Side-chain swaps in a nanobody against a DUF6916 family protein

The target was a DUF6916 family protein from Nocardioides aromaticivorans, possibly just one domain of it. The site was a surface of beta strands and neighbouring loops, and the binder was a nanobody (VHH). Nothing here was made or tested in a lab, so structures and binding effects alike are predictions.

Target sequence: MQWLTHDDFAGRIGETFTVATADGGRVALVLVEATLGPDLGGPGPDGATRHQFALVLDGPDGLGQAVRRVEHGDLGTIDLFLVPIGHGRYEAAFG

Starting nanobody: DVQLVESGGGLVQPGGSLRLSCAASESSISPYHLAWYRQGPGEQRELVAVITSKLEIGYADSVKGRFTISRDNAKNMVYLLMSNLRPEDTAVYYCNRLFGGPWGQGTQVTVSS

Predicted starting complex, target first:
């Protein structure tokens, strides 16, 4: 189940998320921001509610805009939509 | 809350095409990021395509170049055009808000000769 909230990330600034690339390589991205949005994103599974939020991750330049599988030691495997925003920064929106 | 119902699945030969539809009701899809997921036999559900409220689009590597996501906010619809289908695309396909709420029943796609 991929239900995640801002709180799952807010205490993890500076932690590494590993991205698998299409060629079988791996790229490290560091979580640098977790920003809570103003609106509820609607109910999740089991009726839970969540504000919209966004993450900013930092790493090598040149990753294209795509759905990417990321791994984190505590959170496990997560499919994120990563949008490059310049200078090795990538945004992932939730909600 | 927006409610989403998937349709358009079926049996198709390898190399074939299908267009999946996701009909929204109860509220507009306009403010939401929308996505297609799929779950193959014995597999975890995976995110395959995203279209944001700002029309940013992305795909998983496994479907890039073969699948096209789109949305029509005026008709309250999300679509997934699947081309050059392969047996490994066999799955139940689900439409949802990106990391959003309850799952619908999905629509079965079976790619078999």
């Amino acid at each position: 189940m991929q239900w995640l909230t801002h709180d799952d990330f807010a205490g993890r600034i500076g932690e590494t998320f590993t991205v698998a690339t299409a060629d079988g390589g791996r790229v490290a991205l560091v979580l640098v921001e977790a920003t809570l949005g103003p609106d509820l994103g609607g109910p999740g599974p089991d009726g839970a509610t969540r504000h919209q939020f966004a993450l900013v991750l930092d790493g090598p330049d040149g990753l294209g805009q795509a759905v990417r599988r990321v791994e984190h030691g505590d959170l496990g495997t997560i499919d994120l939509f990563l949008v490059p925003i310049g200078h090795g920064r990538y945004e992932a929106a939730f909600g | 809350d927006v409610q989403l119902v998937e349709s358009g699945g079926g049996l198709v030969q390898p190399g074939g095409s299908l267009r999946l539809s996701c009909a929204a009701s109860e509220s507009s899809i306009s403010p939401y990021h929308l996505a297609w997921y799929r779950q193959g036999p014995g597999e975890q559900r995976e995110l395959v395509a995203v279209i944001t409220s700002k029309l940013e689009i992305g795909y998983a590597d496994s479907v890039k170049g073969r699948f096209t996501i789109s949305r029509d906010n005026a008709k309250n619809m999300v679509y997934l055009l699947m081309s050059n289908l392969r047996p490994e695309d066999t799955a139940v396909y689900y439409c949802n808000r990106l990391f959003g709420g309850p799952w619908g029943q999905g629509t079965q796609v079976t790619v078999s000769s």

Numbering runs sequentially along each chain rather than following an antibody scheme. In the starting model, the nanobody's CDR2 and nearby framework lay along the target strands carrying Val67 and Phe81, while CDR3 reached the target's Pro43, Arg50, Leu80 and Phe94. Every swap below was made in the nanobody, on the best design so far.

1. The first candidate changed threonine 52 to tryptophan and glycine 100 to methionine. Set against the starting design, it was predicted to be a much weaker binder. Thr52 in CDR2 had rested on the target's Phe81, and Gly100 in CDR3 had grazed the target's Trp3, Arg50 and the loop around Pro43. No reliable pose emerged. Both swaps added bulk, so crowding was plausible at either spot.

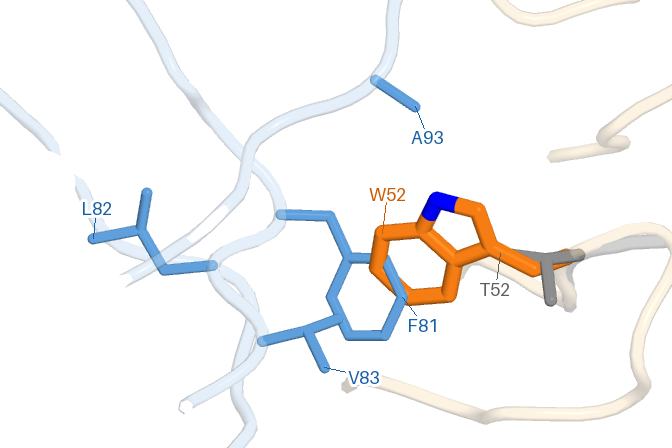
Threonine 52 to tryptophan, overlaid on the earlier pose near target Phe81 and Val83, with the old side chain gray, the new one orange and target residues blue. Only one of the repeated predictions is pictured each time, with dashes for its possible hydrogen bonds; the text goes by what most predictions agree on, which may be fewer bonds.

2. Tyrosine 32 to phenylalanine was paired with glycine 58 to aspartate. This variant lost a great deal of predicted affinity. Tyr32 in CDR1 had only brushed the target's Gly41, while Gly58 in CDR2 lay beside the target's Ala66, Val67 and Phe81. The complex could not be modelled with confidence. A carboxylate would be an awkward neighbour for those nonpolar residues, though the two swaps could not be separated.

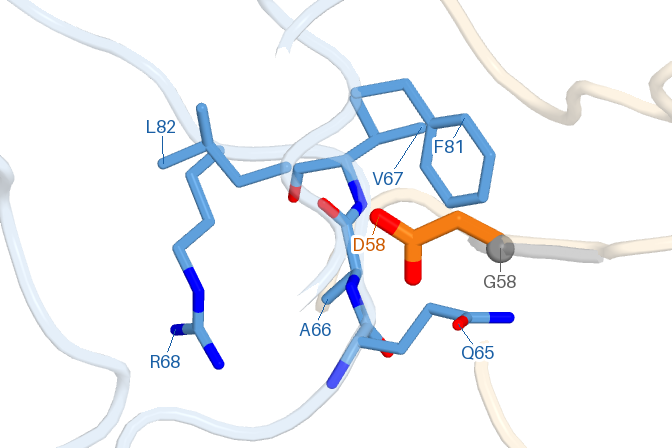
Glycine 58 to aspartate, overlaid on the earlier pose near target Ala66, Val67 and Phe81.

3. Next came glycine 58 to arginine with arginine 97 to leucine. Versus the best design so far, this was probably the weaker binder by a wide margin, and its placement was uncertain. Arg97 in CDR3 had hydrogen bonded to the backbone of the target's Gly41 and Pro43 and leaned on Gly42. Leucine's side chain cannot donate such bonds, and the new Arg58 may have been too long for its spot. Either could have been responsible.

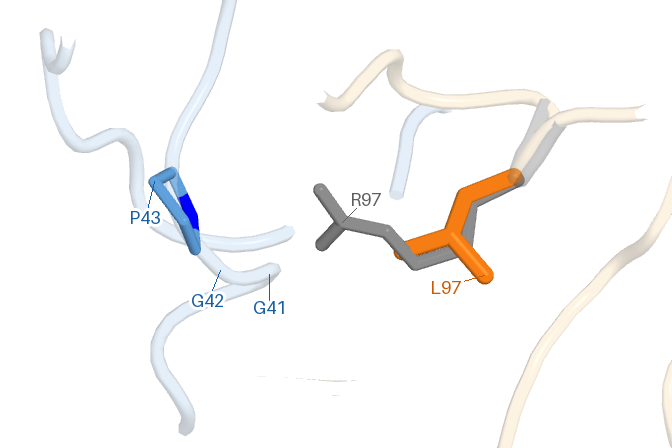
Arginine 97 to leucine, overlaid on the earlier pose beside target Gly41, Gly42 and Pro43.

4. This candidate combined glycine 58 to asparagine with glycine 100 to phenylalanine. It was modelled as a far weaker binder than the best design so far, with no dependable pose. Both glycines had touched the target only lightly, but a glycine with few contacts may sit where there is little room. Since asparagine is neutral, charge at position 58 could not explain this result.

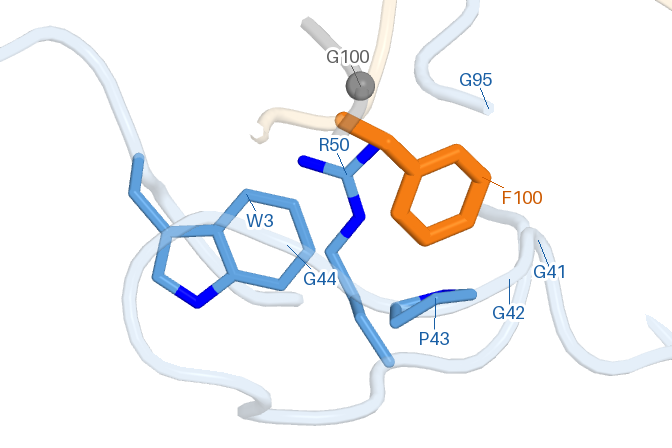
Glycine 100 to phenylalanine, overlaid on the earlier pose near target Trp3, Pro43 and Arg50.

5. Two adjacent CDR3 swaps went in together, phenylalanine 99 to tyrosine and glycine 100 to serine. The variant gained a large amount of predicted affinity and became the best design so far. Phe99 had packed against the target's Leu80 and Phe94, with a backbone hydrogen bond to Arg50. Tyr99 kept all of that, packed against the target's Asp79 as well, and added hydrogen bonds to the backbone of Asp79 and Phe81. Ser100 merely grazed the target's Trp3 and Arg50.

Elsewhere, the nanobody's Pro31 and Tyr32 reached the target's Leu40 and its Lys54 formed a salt bridge with the target's Glu91, while Arg97 loosened its hold on the target's Gly42 and Pro43. The new hydroxyl at 99 was an appealing explanation, but neither swap was tried alone, so the credit belonged to the pair.

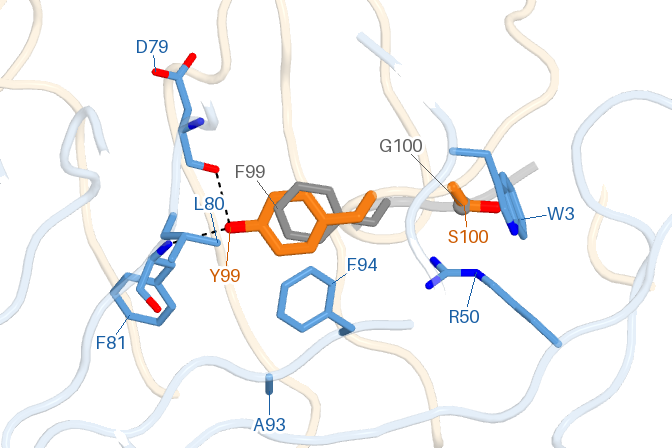
Phenylalanine 99 to tyrosine and glycine 100 to serine, with target Trp3, Arg50, Asp79, Leu80, Phe81 and Phe94.

6. Tyrosine 99 to leucine was tried alone. Versus the new best design, it was predicted to be much the weaker binder. Leu99 still touched the target's Phe94, kept the backbone bond to Arg50 and picked up Met1. It gave up the packing on the target's Asp79 and Leu80 and the hydrogen bonds to the Asp79 and Phe81 backbone, and the Lys54 salt bridge went too. A shorter, purely nonpolar side chain apparently could not reach or satisfy that strand.

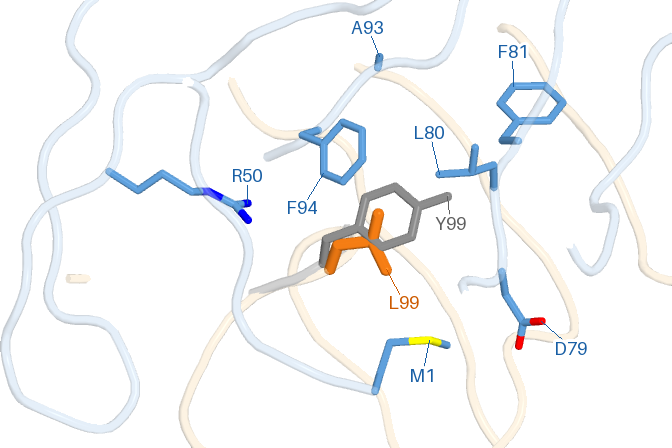
Tyrosine 99 to leucine, with target Met1, Asp79, Leu80, Phe81 and Phe94.

7. Valine 50 to lysine came with tyrosine 59 to phenylalanine, both in CDR2. Set against the best design so far, this was a far weaker binder in the prediction, and no trustworthy pose was found. Val50 had sat against the target's Phe81, where a long, charged side chain might be hard to accommodate. Tyr59 had bonded to the target's Val67 through its backbone, which phenylalanine could in principle also do.

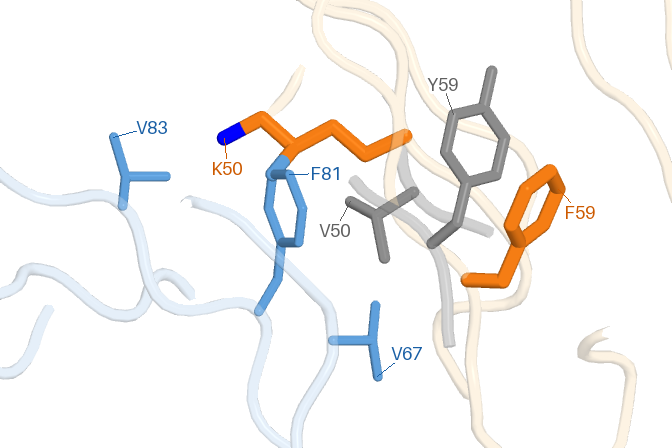
Valine 50 to lysine and tyrosine 59 to phenylalanine, with target Val67, Phe81 and Val83.

8. Isoleucine 57 to valine trimmed one carbon from a CDR2 side chain. The variant kept about the same predicted affinity and was not carried forward. Ile57 and Val57 made the same backbone hydrogen bond to the target's Gln65. Both are beta-branched and comfortable in a strand, so the extra carbon seemed to matter little.

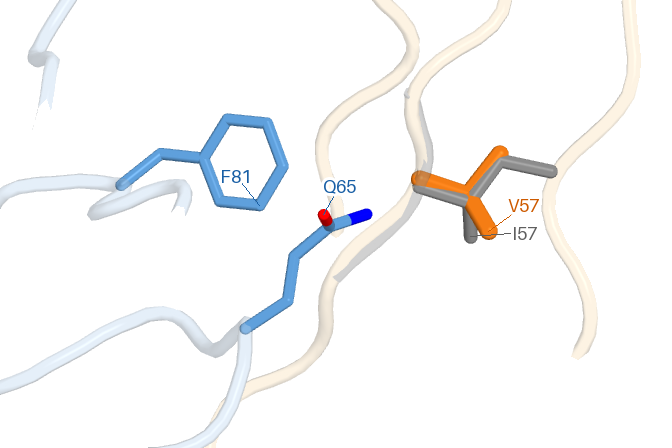
Isoleucine 57 to valine, with target Gln65 and Phe81.

9. Proline 31 to methionine altered CDR1. This was probably about as good a binder as the best design so far, which stayed in place. Like the proline, Met31 lay against the target's Leu40 and made a backbone hydrogen bond to Gln52, and the nanobody's Arg97 gained a contact with the target's Gly95. The position did not appear to need proline's rigid ring.

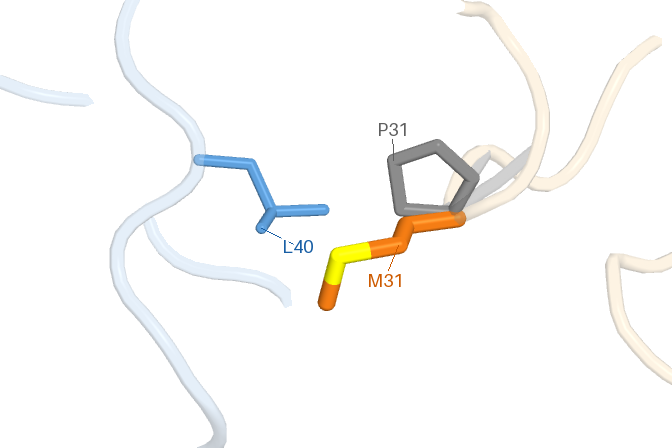
Proline 31 to methionine, beside target Leu40.

10. Histidine 33 to asparagine was another single CDR1 swap. It was predicted to be a stronger binder than the best design so far and replaced it. His33 had packed against the target's last residues, Ala93, Phe94 and Gly95, with a backbone hydrogen bond to Gly95, whereas Asn33 only skimmed Ala93. The nanobody's Pro31 and Tyr32 also let go of the target, while Arg97 regained its contact with the target's Gly42. With more lost than gained, the contacts did not explain the improvement.

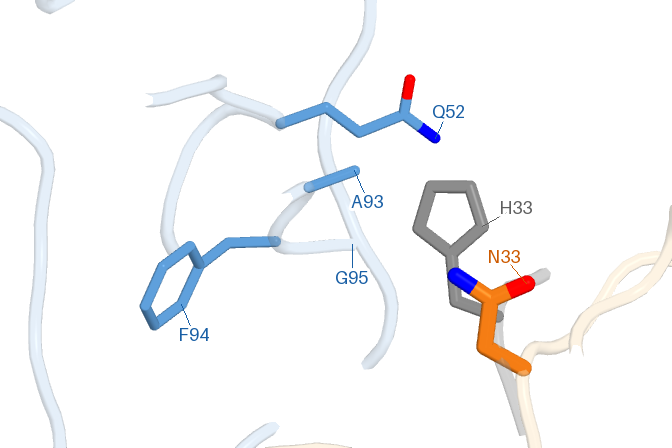
Histidine 33 to asparagine, with target Ala93, Phe94 and Gly95.

11. Glycine 58 to proline was made on the design now carrying Asn33, Tyr99 and Ser100. Predicted affinity fell steeply, and the variant had no convincing pose. Gly58 had lain near the target's Gln65, Ala66, Val67 and Phe81, between the nanobody's Ile57 and Tyr59, which both bonded to the target through their backbones. Proline restricts the main chain and lacks an amide hydrogen, so it may have distorted that pairing. Taken with the aspartate, arginine and asparagine candidates, this suggested a need for glycine's small size or flexibility, although only proline was tried alone.

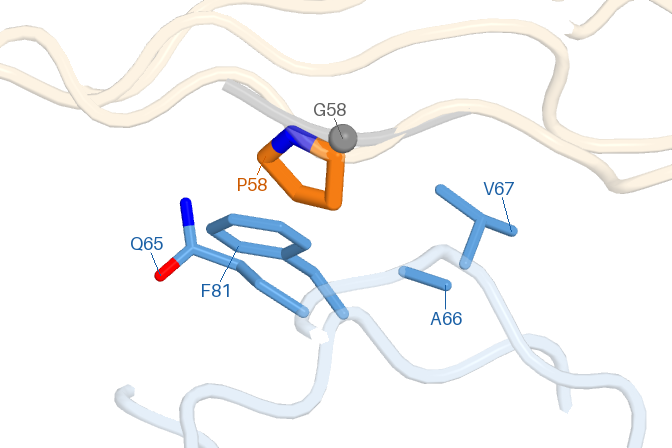
Glycine 58 to proline, overlaid on the earlier pose near target Gln65, Ala66, Val67 and Phe81.

12. Serine 100 to threonine added a single methyl group. Versus the best design so far, it was expected to be the weaker binder by a long way. Ser100 had just grazed the target's Trp3 and Arg50, whereas Thr100 pressed against Trp3. The nanobody's Arg97 lost the target's Gly42, and Asn33 gained a hydrogen bond to the backbone of the target's Gly95. Closer contact perhaps meant crowding here, which would also fit the earlier candidates with methionine or phenylalanine at this position.

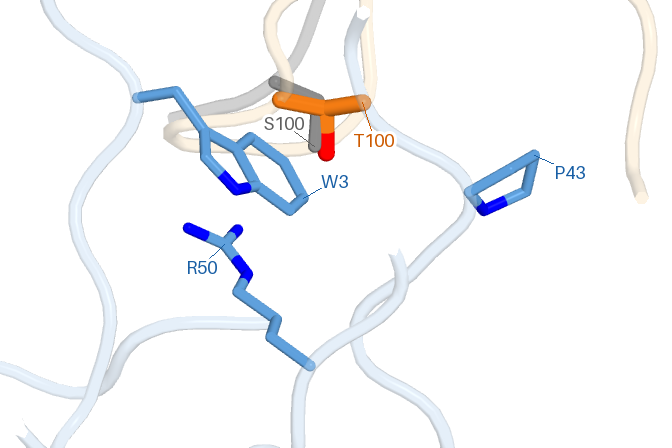
Serine 100 to threonine, with target Trp3, Pro43 and Arg50.

13. Tyrosine 59 to phenylalanine was now tried by itself. Set against the best design so far, it was an equivalent binder in the prediction and was not kept. Phe59 preserved the backbone-to-backbone hydrogen bond with the target's Val67, so the hydroxyl looked dispensable. That pointed to Lys50 as the likely problem in candidate 7, although that candidate still had His33.

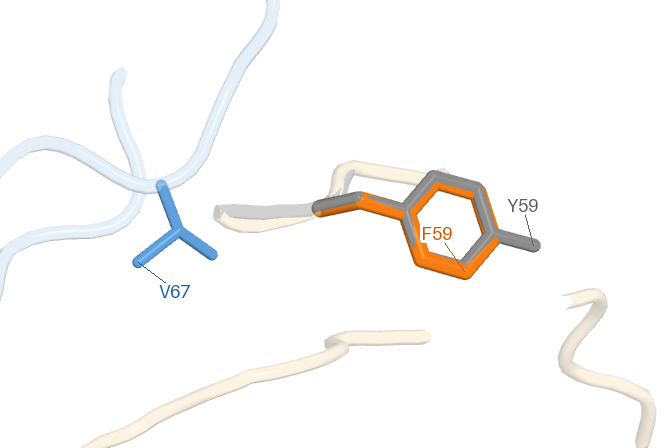
Tyrosine 59 to phenylalanine, beside target Val67.

14. Tyrosine 99 to leucine was repeated, this time with Asn33 present. The variant lost much of its predicted affinity. Tyr99 had packed against the target's Leu80 and Phe94, bonded to the Phe81 backbone and used its own backbone to bond to Arg50. Leu99 retained only the Phe94 contact. Getting the same result in two backgrounds strengthened the case that hydrophobicity alone was not enough here.

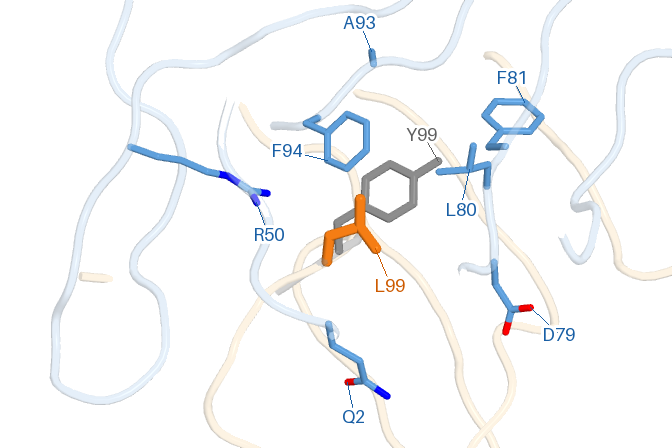
Tyrosine 99 to leucine, with target Arg50, Leu80, Phe81 and Phe94.

15. Valine 50 to leucine lengthened a nonpolar CDR2 side chain. It was probably a much weaker binder than the best design so far. Leu50 still lay on the target's Phe81, but the nanobody's Ala60 came away from the target's Val67, and a salt bridge gained between its Glu46 and the target's Arg69 did not compensate. The larger, differently branched side chain may have nudged the two surfaces out of fit.

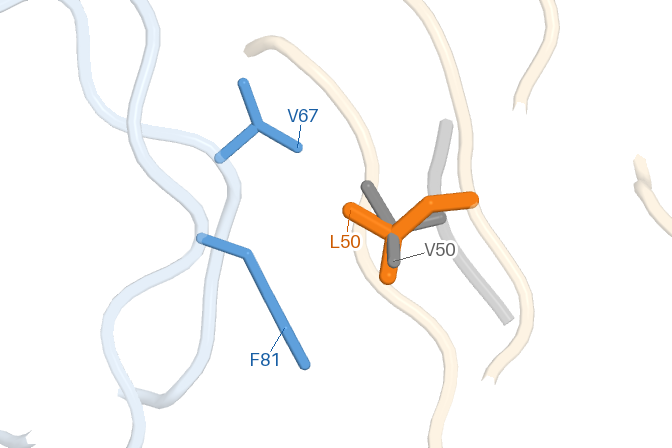
Valine 50 to leucine, with target Val67 and Phe81.

16. Tyrosine 99 to asparagine put a short polar group in place of the ring. The variant was computed to be a weaker binder than the best design so far, though by less than the leucine version. Asn99 touched the target's Phe94 but lost Leu80 and the hydrogen bonds to Arg50 and Phe81, presumably for lack of reach. The nanobody's Pro31 regained the target's Leu40 and Gln52, its Asp1 shifted from the target's Pro43 to Gly42, and Arg97 lost Gly42. These shifts did not clearly explain the smaller penalty.

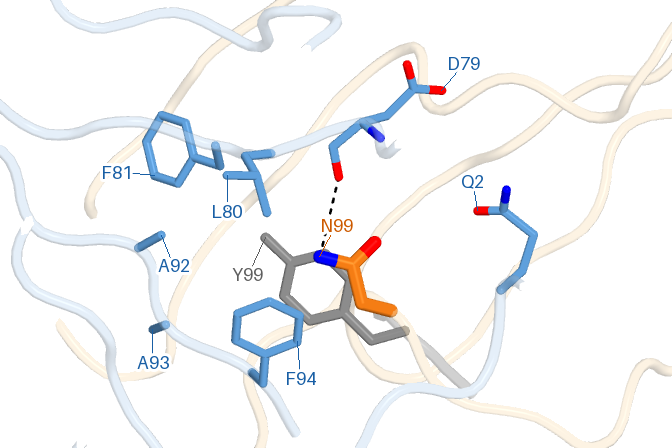
Tyrosine 99 to asparagine, with target Leu80, Phe81 and Phe94.

17. Asparagine 33 to phenylalanine was combined with tyrosine 99 to glutamine. The loss of predicted affinity was large. Phe33 packed against the target's Ala93, which Asn33 had hardly touched. Gln99 kept the target's Arg50 and Phe94 and bonded to the Asp79 backbone, but lost Leu80 and the Phe81 bond, while the nanobody's Ala60 left the target's Val67. Either the ring added at 33 or the ring removed at 99 could have done the damage.

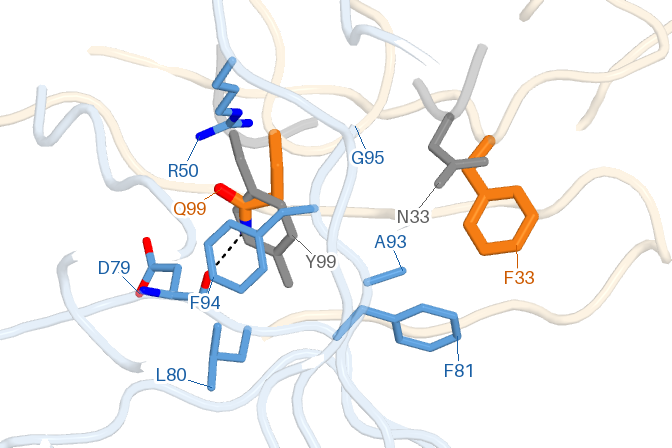
Tyrosine 99 to glutamine and asparagine 33 to phenylalanine, with target Asp79, Leu80, Ala93 and Phe94.

18. Valine 50 to threonine went in with tyrosine 99 to alanine. Versus the best design so far, this was predicted to be far the weaker binder, and it could not be placed reliably. Threonine has roughly valine's shape but would bring a hydroxyl up to the target's Phe81. Alanine would leave vacant most of the space that Tyr99 had filled by the target's Leu80 and Phe94. The share due to each was unknown.

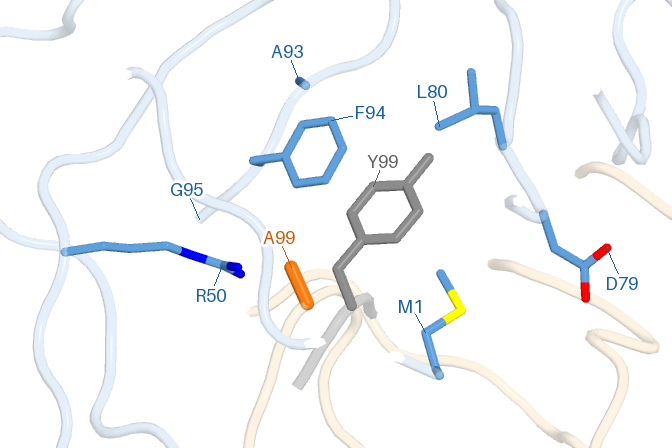
Tyrosine 99 to alanine, overlaid on the earlier pose near target Arg50, Leu80 and Phe94.

19. Threonine 52 to leucine was paired with leucine 98 to aspartate. Set against the best design so far, it was modelled as a much weaker binder, without a credible pose. Thr52 had rested on the target's Phe81, and Leu98 in CDR3 had lightly touched the target's Arg50, Phe81 and Ala93. Extra bulk at 52 or a charge near the target's nonpolar residues might explain it, but neither swap was isolated.

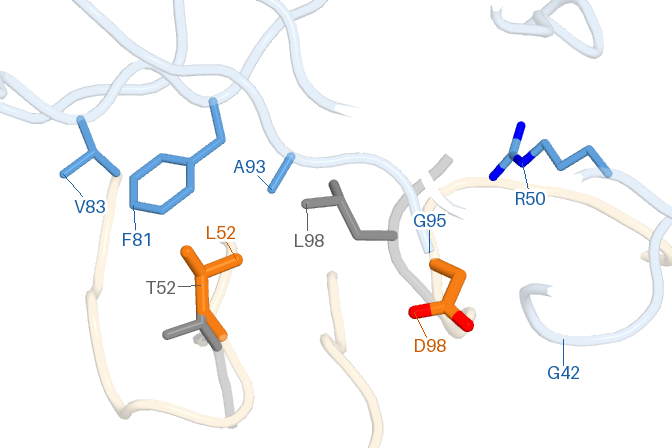
Threonine 52 to leucine and leucine 98 to aspartate, overlaid on the earlier pose near target Arg50, Phe81 and Ala93.

The overall best was candidate 10, which carried histidine 33 to asparagine, phenylalanine 99 to tyrosine and glycine 100 to serine. It was predicted to bind far better than the starting nanobody, and its interface was modelled with confidence.

Final nanobody: DVQLVESGGGLVQPGGSLRLSCAASESSISPYNLAWYRQGPGEQRELVAVITSKLEIGYADSVKGRFTISRDNAKNMVYLLMSNLRPEDTAVYYCNRLYSGPWGQGTQVTVSS

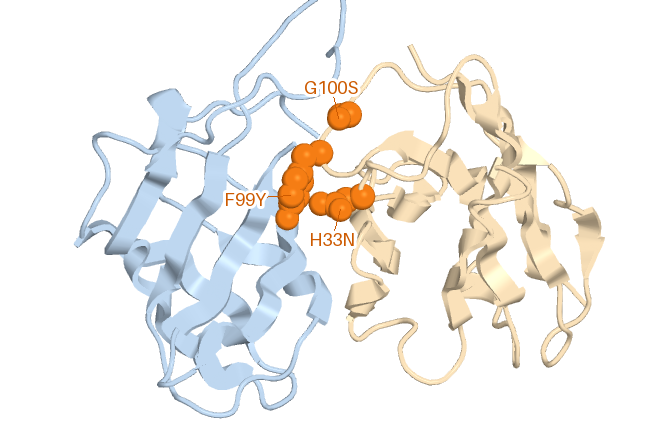
The whole final complex, with the target pale blue, the nanobody pale orange and the side chains that differ from the start shown as orange spheres.

For this target, the predictions favored a tyrosine at nanobody position 99, with its ring against the target's Leu80 and Phe94 and its hydroxyl within reach of the Phe81 backbone. Next door, they favored a very small residue at 100, where even threonine was costly. At 33 they preferred asparagine to histidine, despite its lighter contact.

Around the target's Phe81 they favored compact side chains, namely the nanobody's Val50 and Thr52, along with Gly58, although Thr52 was only ever changed in pairs. Positions 57 and 59 held the target's Gln65 and Val67 through their backbones and tolerated conservative swaps, and position 31 accepted methionine. The final model also had the nanobody's Leu47 and Ala60 on the target's Val67, Glu56 on Phe81 and Val83, and Arg97 on Gly42 and Pro43, though none of these was varied alone. What the predictions argued against was removing the aromatic ring at 99, adding bulk at 50 or 100 and replacing Gly58, with more tentative evidence against putting charges beside the target's Phe81.